Editing a nanobody against a DUF86 domain-containing protein

The surface this nanobody covers on its target, a DUF86 domain-containing protein, is made of helical stretches and a short loop, with hydrophobic side chains lying among polar and acidic ones. All structures and binding outcomes here are computed, and none has been measured.

Target sequence: MYSQRAMGRVEIIRKKIEFINNIVDEKGSVTEALEDEQNARAAILMHLTVIAEQFDKLLHSGELDILSNFEKEDIKGSYELRNFIAHDYEGIDFYIVEEVINERLPIIYNGAIEALK

Starting nanobody: QVQLVESVGGLVQPGDSLRLSCAASGPTFDTYNMAWFRQVPGKEREFVSHINFTGRTKYADSVEGRFTISRDSAKRTVYLQMNTLAPEDTAAYYCAAARGIIGLPQRPEKYDSWGQGTLVTVSS

The two are predicted to dock like this:
């Protein structure tokens, strides 16, 4: 049984993935969403940053049990992307961002759902 | 790689209901978007309904209010409940699946796995 605070952080992860999915649905594809520098790209990157912040908070608060529902590579990857967004925005490889969205977010989503049962 | 197997369809009367199921085999059923399409010979595949991996649904205008898509993760199955069937619903029904986050789920080219199809005939 996880703490209410840990559960709340995972709920935020779940919700932000749903927001990214809704943005992609509106734009027609991940590629088209990421090409929209003015709106969709910025929103997606912000949601990815918030997801990374939740993983970081879980790690630093010692909530390691709930983190077992997620792949270590995904937790590490979220932190690395957040650092690019914060410190080297022009160096972001959007080909990699598209791969994360397509291949990793559904897996992370399932981990969140499992943790919240 | 997911494999999809639809239930047996049927011959029904106008106004009847029929429930189709599509059993999915393979890993990570919960990460897939699932859809139903239908096809009348000589015409292009027509979007019927979609349910994404978060549970959000979408319906073609012609079936909204009459058809309901749902999924059961424990049984690795997606369902299409078809109520108030009419002769124009006669078609081969196909289950489809796609990985990842997809936009425009009504487009058949978005789906990478397909069932063999099952025939539903509504007598005229």
């Amino acid at each position: 049984m996880y703490s209410q605070r840990a559960m709340g952080r995972v709920e935020i992860i779940r919700k932000k993935i749903e927001f990214i999915n809704n943005i992609v649905d509106e734009k027609g594809s991940v590629t088209e969403a990421l090409e929209d520098e003015q709106n969709a790209r910025a929103a997606i990157l912000m949601h990815l940053t918030v997801i990374a912040e939740q993983f970081d908070k879980l790690l630093h608060s010692g909530e390691l049990d709930i983190l077992s529902n997620f792949e270590k590579e995904d937790i590490k990857g979220s932190y690395e992307l957040r650092n690019f967004i914060a410190h080297d925005y022009e160096g972001i490889d959007f080909y990699i961002v598209e791969e994360v969205i397509n291949e990793r977010l559904p897996i992370i989503y399932n981990g969140a759902i499992e943790a919240l049962k | 790689q997911v494999q999809l197997v639809e239930s047996v369809g049927g011959l029904v009367q106008p106004g009847d209901s029929l429930r189709l199921s599509c059993a999915a085999s393979g890993p990570t059923f919960d990460t897939y978007n699932m859809a139903w399409f239908r096809q009348v010979p000589g015409k292009e595949r027509e979007f019927v309904s979609h349910i994404n991996f978060t549970g959000r649904t979408k319906y073609a205008d012609s079936v909204e209010g009459r058809f309901t898509i749902s999924r059961d993760s424990a049984k690795r199955t997606v369902y299409l409940q078809m109520n108030t069937l009419a002769p124009e619903d006669t078609a081969a029904y196909y289950c489809a699946a796609a990985r990842g986050i997809i936009g425009l789920p009504q487009r058949p080219e978005k789906y990478d796995s397909w069932g063999q199809g099952t025939l539903v005939t509504v007598s005229s």

Numbering is sequential along each chain, not by an antibody scheme. At the start, binder T31 in CDR1 rests on target P106 and I107. In CDR2, binder F53 and T54 cover target I17, E18, P106 and Y109, while binder R56 and K58 form salt bridges with target D25. In CDR3, binder I101 meets a largely hydrophobic patch, and binder L104 and K110 reach the target's loop at G28. Every edit is to the binder, and each candidate is built from and compared with the incumbent, the best design so far.

Do T28N and N52S make this nanobody a better binder?

Result: Yes, it is predicted to be better, and both edits are kept. Binder position 28 in CDR1 has no steady target contact before or after, and position 52 in CDR2 only grazes target N21 either way. Binder F53 also loses its packing on target I17, so the contacts do not explain the gain.

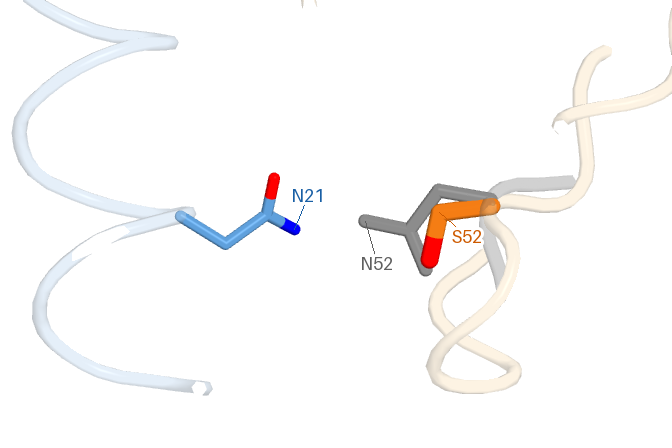
Binder N52S beside target N21, with the old side chain gray, the new one orange and target residues blue. Only one of the repeated predictions is pictured each time, with dashes for its possible hydrogen bonds; the text follows the consensus of the predictions, so the two can differ.

Do T31Q, F53L, G100K and I101V strengthen or weaken the complex?

Result: They are predicted to weaken it greatly, and the incumbent stays. The candidate has no reliable placement on the target. The edits shrink binder F53 and I101, both packing residues, and put longer side chains at 31 and 100, beside target P106. Lost packing or crowding could be responsible.

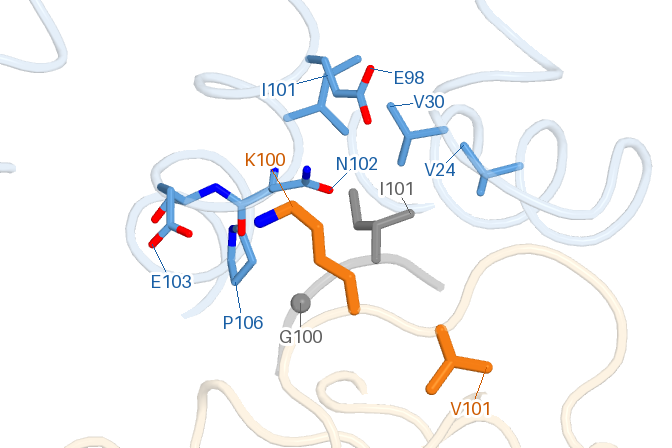
Binder I101V and G100K laid onto the incumbent's pose, near target V24, V30, I101, N102 and P106.

Is binding enhanced by T54S, G100P, I101P and L104Y?

Result: No, predicted binding is sharply diminished, and the edits are dropped. Binder T54 had packed on target E18 and Y109, and L104 on target G28, but no trustworthy pose remains to compare. Consecutive prolines restrict a backbone and may distort CDR3, though their effect is not isolated.

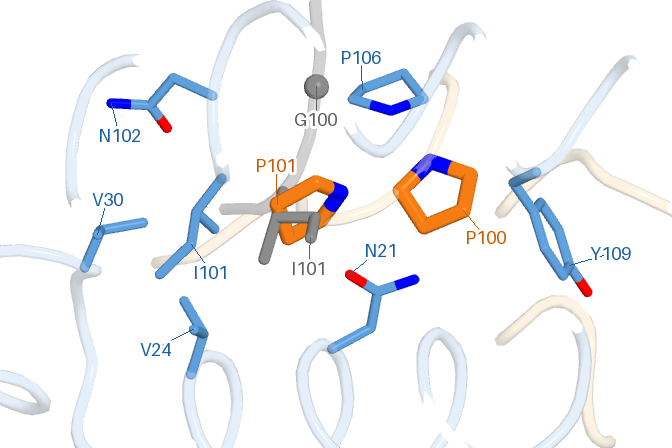
Binder I101P and G100P near target N21, V24, V30, I101 and P106.

Do F53L, T54V, K58R and G103L make a better binder?

Result: No, a far worse one is predicted, with no dependable pose, and the incumbent stands. Binder K58 has no steady contact in the incumbent, but G103 lies close to target V24, D25, G28 and S29, where leucine may not fit. Losing the binder F53 ring from target P106 and Y109 is another possible cause.

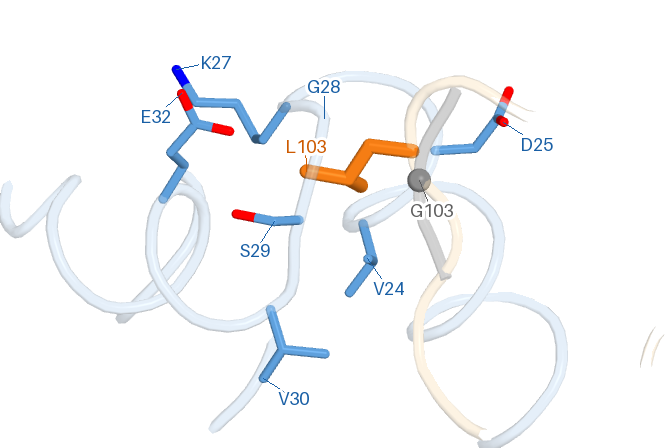
Binder G103L laid onto the incumbent's pose, near target V24, D25, G28 and S29.

Does I101F strengthen or weaken the complex?

Result: It strengthens the modelled complex and joins the incumbent. Isoleucine at this CDR3 position packs on target N21, V24, I101 and L105. Phenylalanine keeps these partners and also reaches target I20, V30 and P106. The larger ring probably fills this hydrophobic patch more completely.

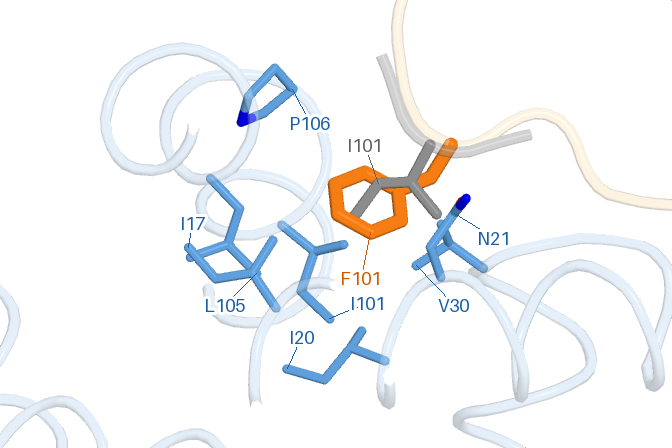
Binder I101F among target I20, N21, V30, I101, L105 and P106.

Is binding enhanced by R99F?

Result: Yes, it is predicted to be enhanced, and the edit is kept. This CDR3 position gives up a salt bridge with target E103 to pack on target P106 and I107. Covering nonpolar surface seems worth more here than an ion pair, which must compete with water. Elsewhere, binder F53 gains packing on target N21, and binder D30 comes near the similarly charged target E114.

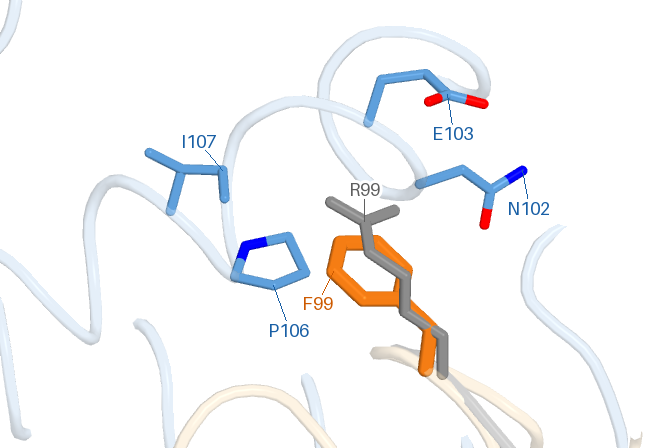
Binder R99F near target N102, E103, P106 and I107.

Do F99R, F101V, I102G and Q106E make a better binder?

Result: No, the prediction is far worse, and the incumbent stays. No convincing pose emerges. Binder I102 had only brushed the target and Q106 had no steady contact, so the likeliest cause is removal of both CDR3 rings, although a new glycine could also loosen the loop.

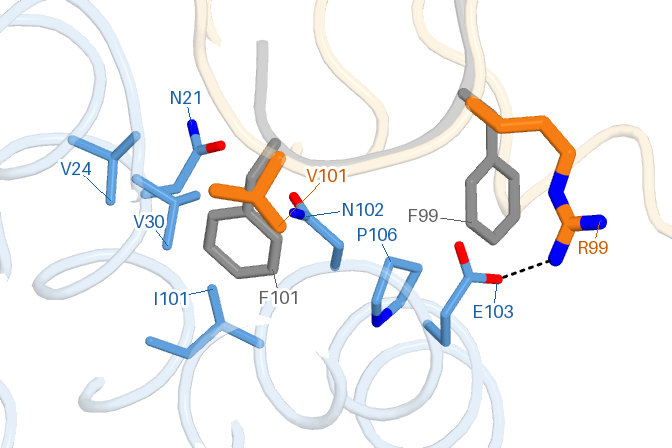
Binder F101V and F99R near target V24, V30, I101, E103 and P106.

Do T54V and F99A strengthen or weaken the complex?

Result: They weaken it in the prediction and are discarded. Binder V54 packs on target E18, N21 and Y109 as threonine did, and adds a backbone hydrogen bond to Y109. Binder A99, however, loses hold of target P106 and I107, and binder F53 leaves target N21. The missing ring is the more plausible cause, but neither edit is tested alone.

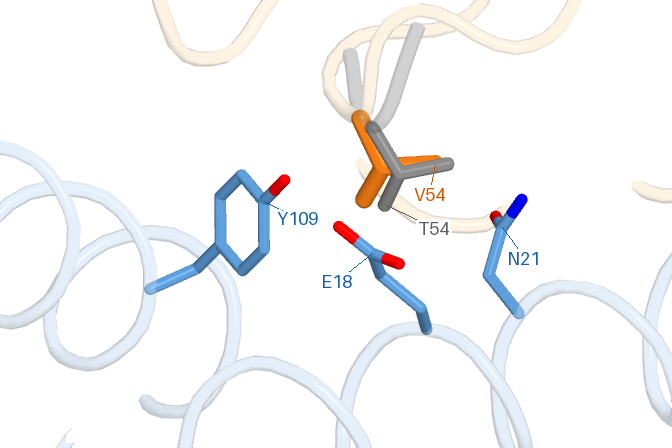
Binder T54V beside target E18, N21 and Y109.

Is binding enhanced by S52T and I102L?

Result: No, computed binding is greatly diminished, and neither edit is kept. Binder T52 and T54 both gain hydrogen bonds to target N21, and binder T31 gains packing on target N110. Binder L102 brushes target G28 but loses isoleucine's light contact with V24 and S29. These changes do not explain so large a drop, and they show that added hydrogen bonds guarantee nothing.

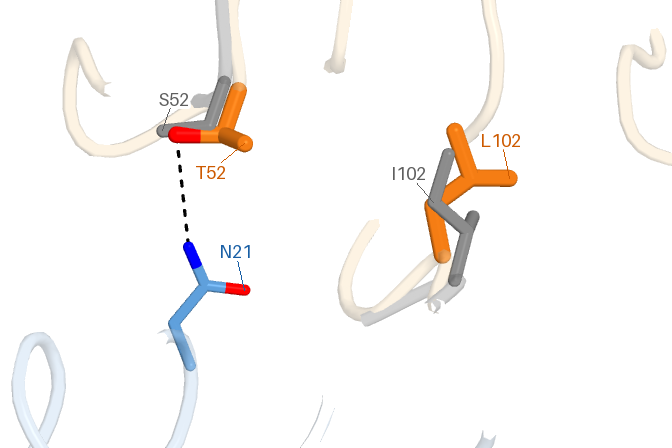
Binder I102L and S52T, with target N21.

Does D30G make a better binder?

Result: No, it is predicted to be far worse, and the incumbent stands. Removing this CDR1 aspartate should relieve repulsion from target E114, yet the candidate finds no reliable pose. The contacts give no reason why.

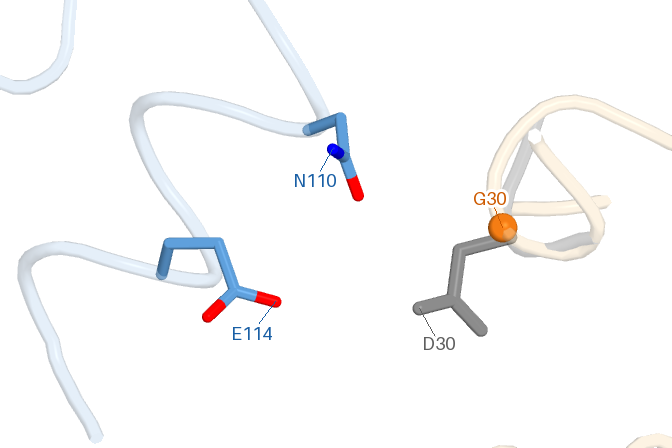
Binder D30G laid onto the incumbent's pose, near target N110 and E114.

Does T31N strengthen or weaken the complex?

Result: It is expected to weaken it greatly and is dropped. Binder T31 packs on target P106, whereas the asparagine candidate cannot be placed with confidence. Threonine's methyl group may suit the proline ring better than a polar amide does, which also fits the earlier candidate carrying T31Q.

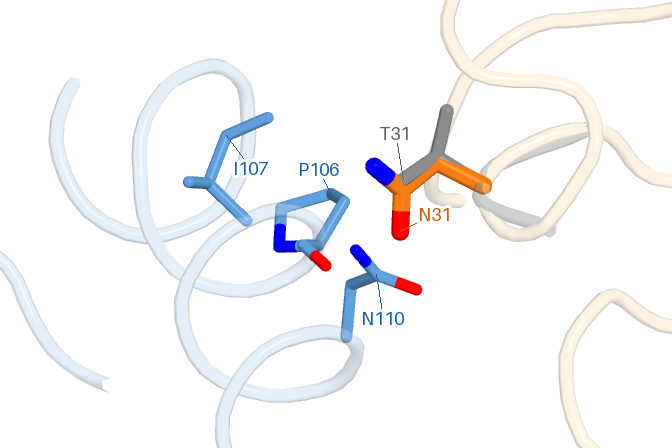
Binder T31N laid onto the incumbent's pose, near target P106, I107 and N110.

Is binding enhanced by D30G, T57I, F99Y and L104N?

Result: Yes, predicted binding is enhanced, and this candidate becomes the incumbent. Binder Y99 still packs on target P106 and trades I107 for E103, adding a hydrogen bond to the E103 backbone. Binder N104 still packs on target G28 but lacks leucine's backbone hydrogen bond with target D25. Binder G30 grazes target N110, I57 has no steady contact, and T54 gains a hydrogen bond to target N21. Tyrosine's blend of ring and hydroxyl is an appealing explanation, but no edit can take sole credit. Since D30G fared badly alone, its effect apparently depends on context.

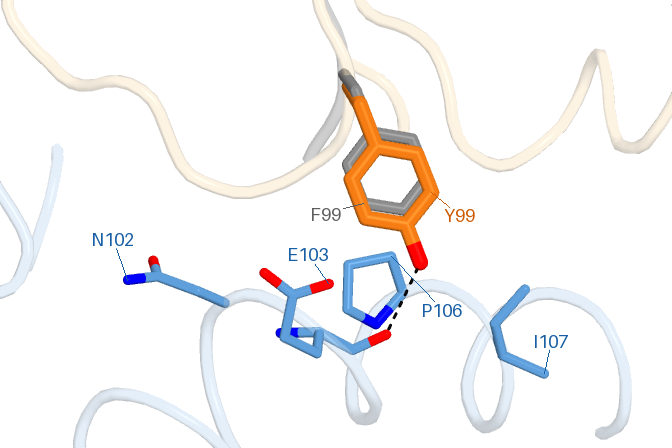
Binder F99Y near target N102, E103, P106 and I107.

Does S52N make a better binder?

Result: No, a worse one is predicted, so serine stays. Serine grazes target N21, and asparagine grazes both N21 and D25. This reversal suggests that N52S helped in the first candidate. Together with the S52T candidate, it hints that a small side chain fits best, though the contacts show no clear cause.

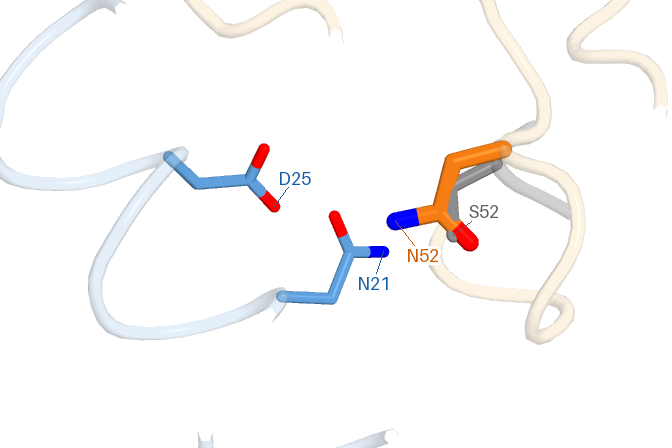
Binder S52N beside target N21 and D25.

Do S52N, R56G, I102L and N104Y strengthen or weaken the complex?

Result: They weaken the modelled complex and are not kept. Binder R56G removes a salt bridge with target D25, along with packing and a hydrogen bond at target N22. Binder N52 now hydrogen-bonds to D25, L102 touches the target only lightly, and Y104 still packs on target G28. Losing the arginine plausibly costs something, but S52N is unfavorable even alone.

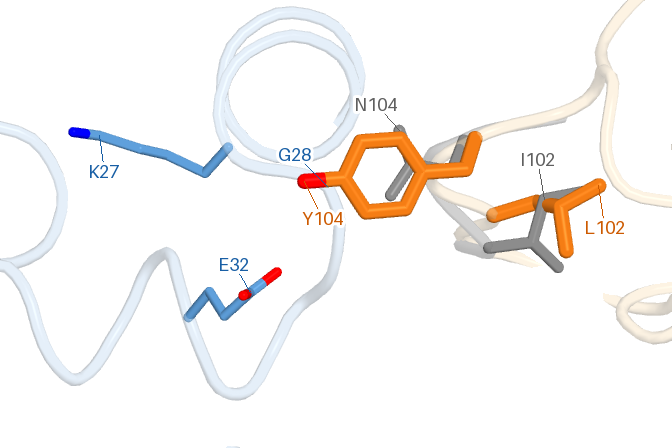
Binder N104Y and I102L near target K27, G28 and E32.

Is binding enhanced by Y99N?

Result: No, it is predicted to be diminished, and tyrosine stays. Asparagine merely brushes target N102, losing the packing on target E103 and P106 and the backbone hydrogen bond. Binder T31 also loses target I107. A short polar side chain apparently cannot replace a ring here.

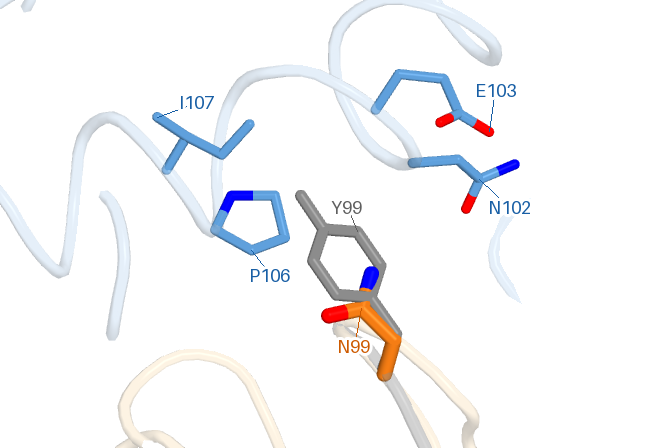
Binder Y99N near target N102, E103, P106 and I107.

The best design overall carries T28N, D30G, N52S, T57I, R99Y, I101F and L104N. It is predicted to bind far better than the starting nanobody, and its interface is modelled with confidence.

Final nanobody: QVQLVESVGGLVQPGDSLRLSCAASGPNFGTYNMAWFRQVPGKEREFVSHISFTGRIKYADSVEGRFTISRDSAKRTVYLQMNTLAPEDTAAYYCAAAYGFIGNPQRPEKYDSWGQGTLVTVSS

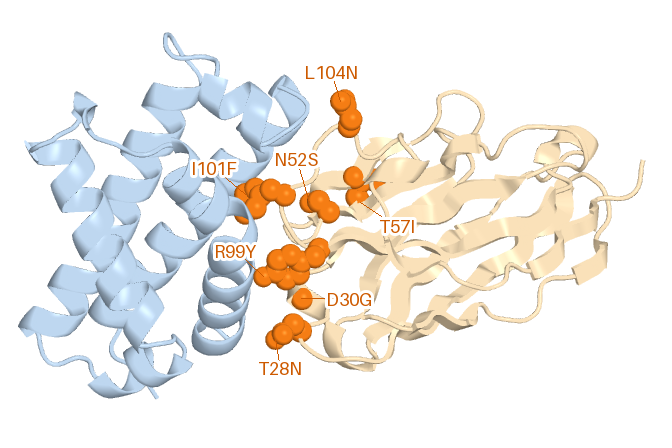
The final complex, with the target pale blue, the binder pale orange and side chains that differ from the start as orange spheres.

For this target, the predictions favor aromatic side chains in CDR3: phenylalanine at binder 101 for the patch formed by target I20, V24, V30, I101 and L105, and a ring at binder 99 against target P106, with tyrosine also reaching the E103 backbone. They favor threonine at binder 31, beside target P106, and a small serine at binder 52. Less directly tested support comes from binder F53 and T54 around target N21 and Y109, binder R56 paired with the acidic target D25, and binder N104 and K110 at target G28. The predictions argue against small side chains at binder 99 and amides at 31 or 52. On the weaker evidence of combined edits, they also discourage shrinking binder 53 or 101, removing R56, and replacing the CDR3 glycines at 100 and 103.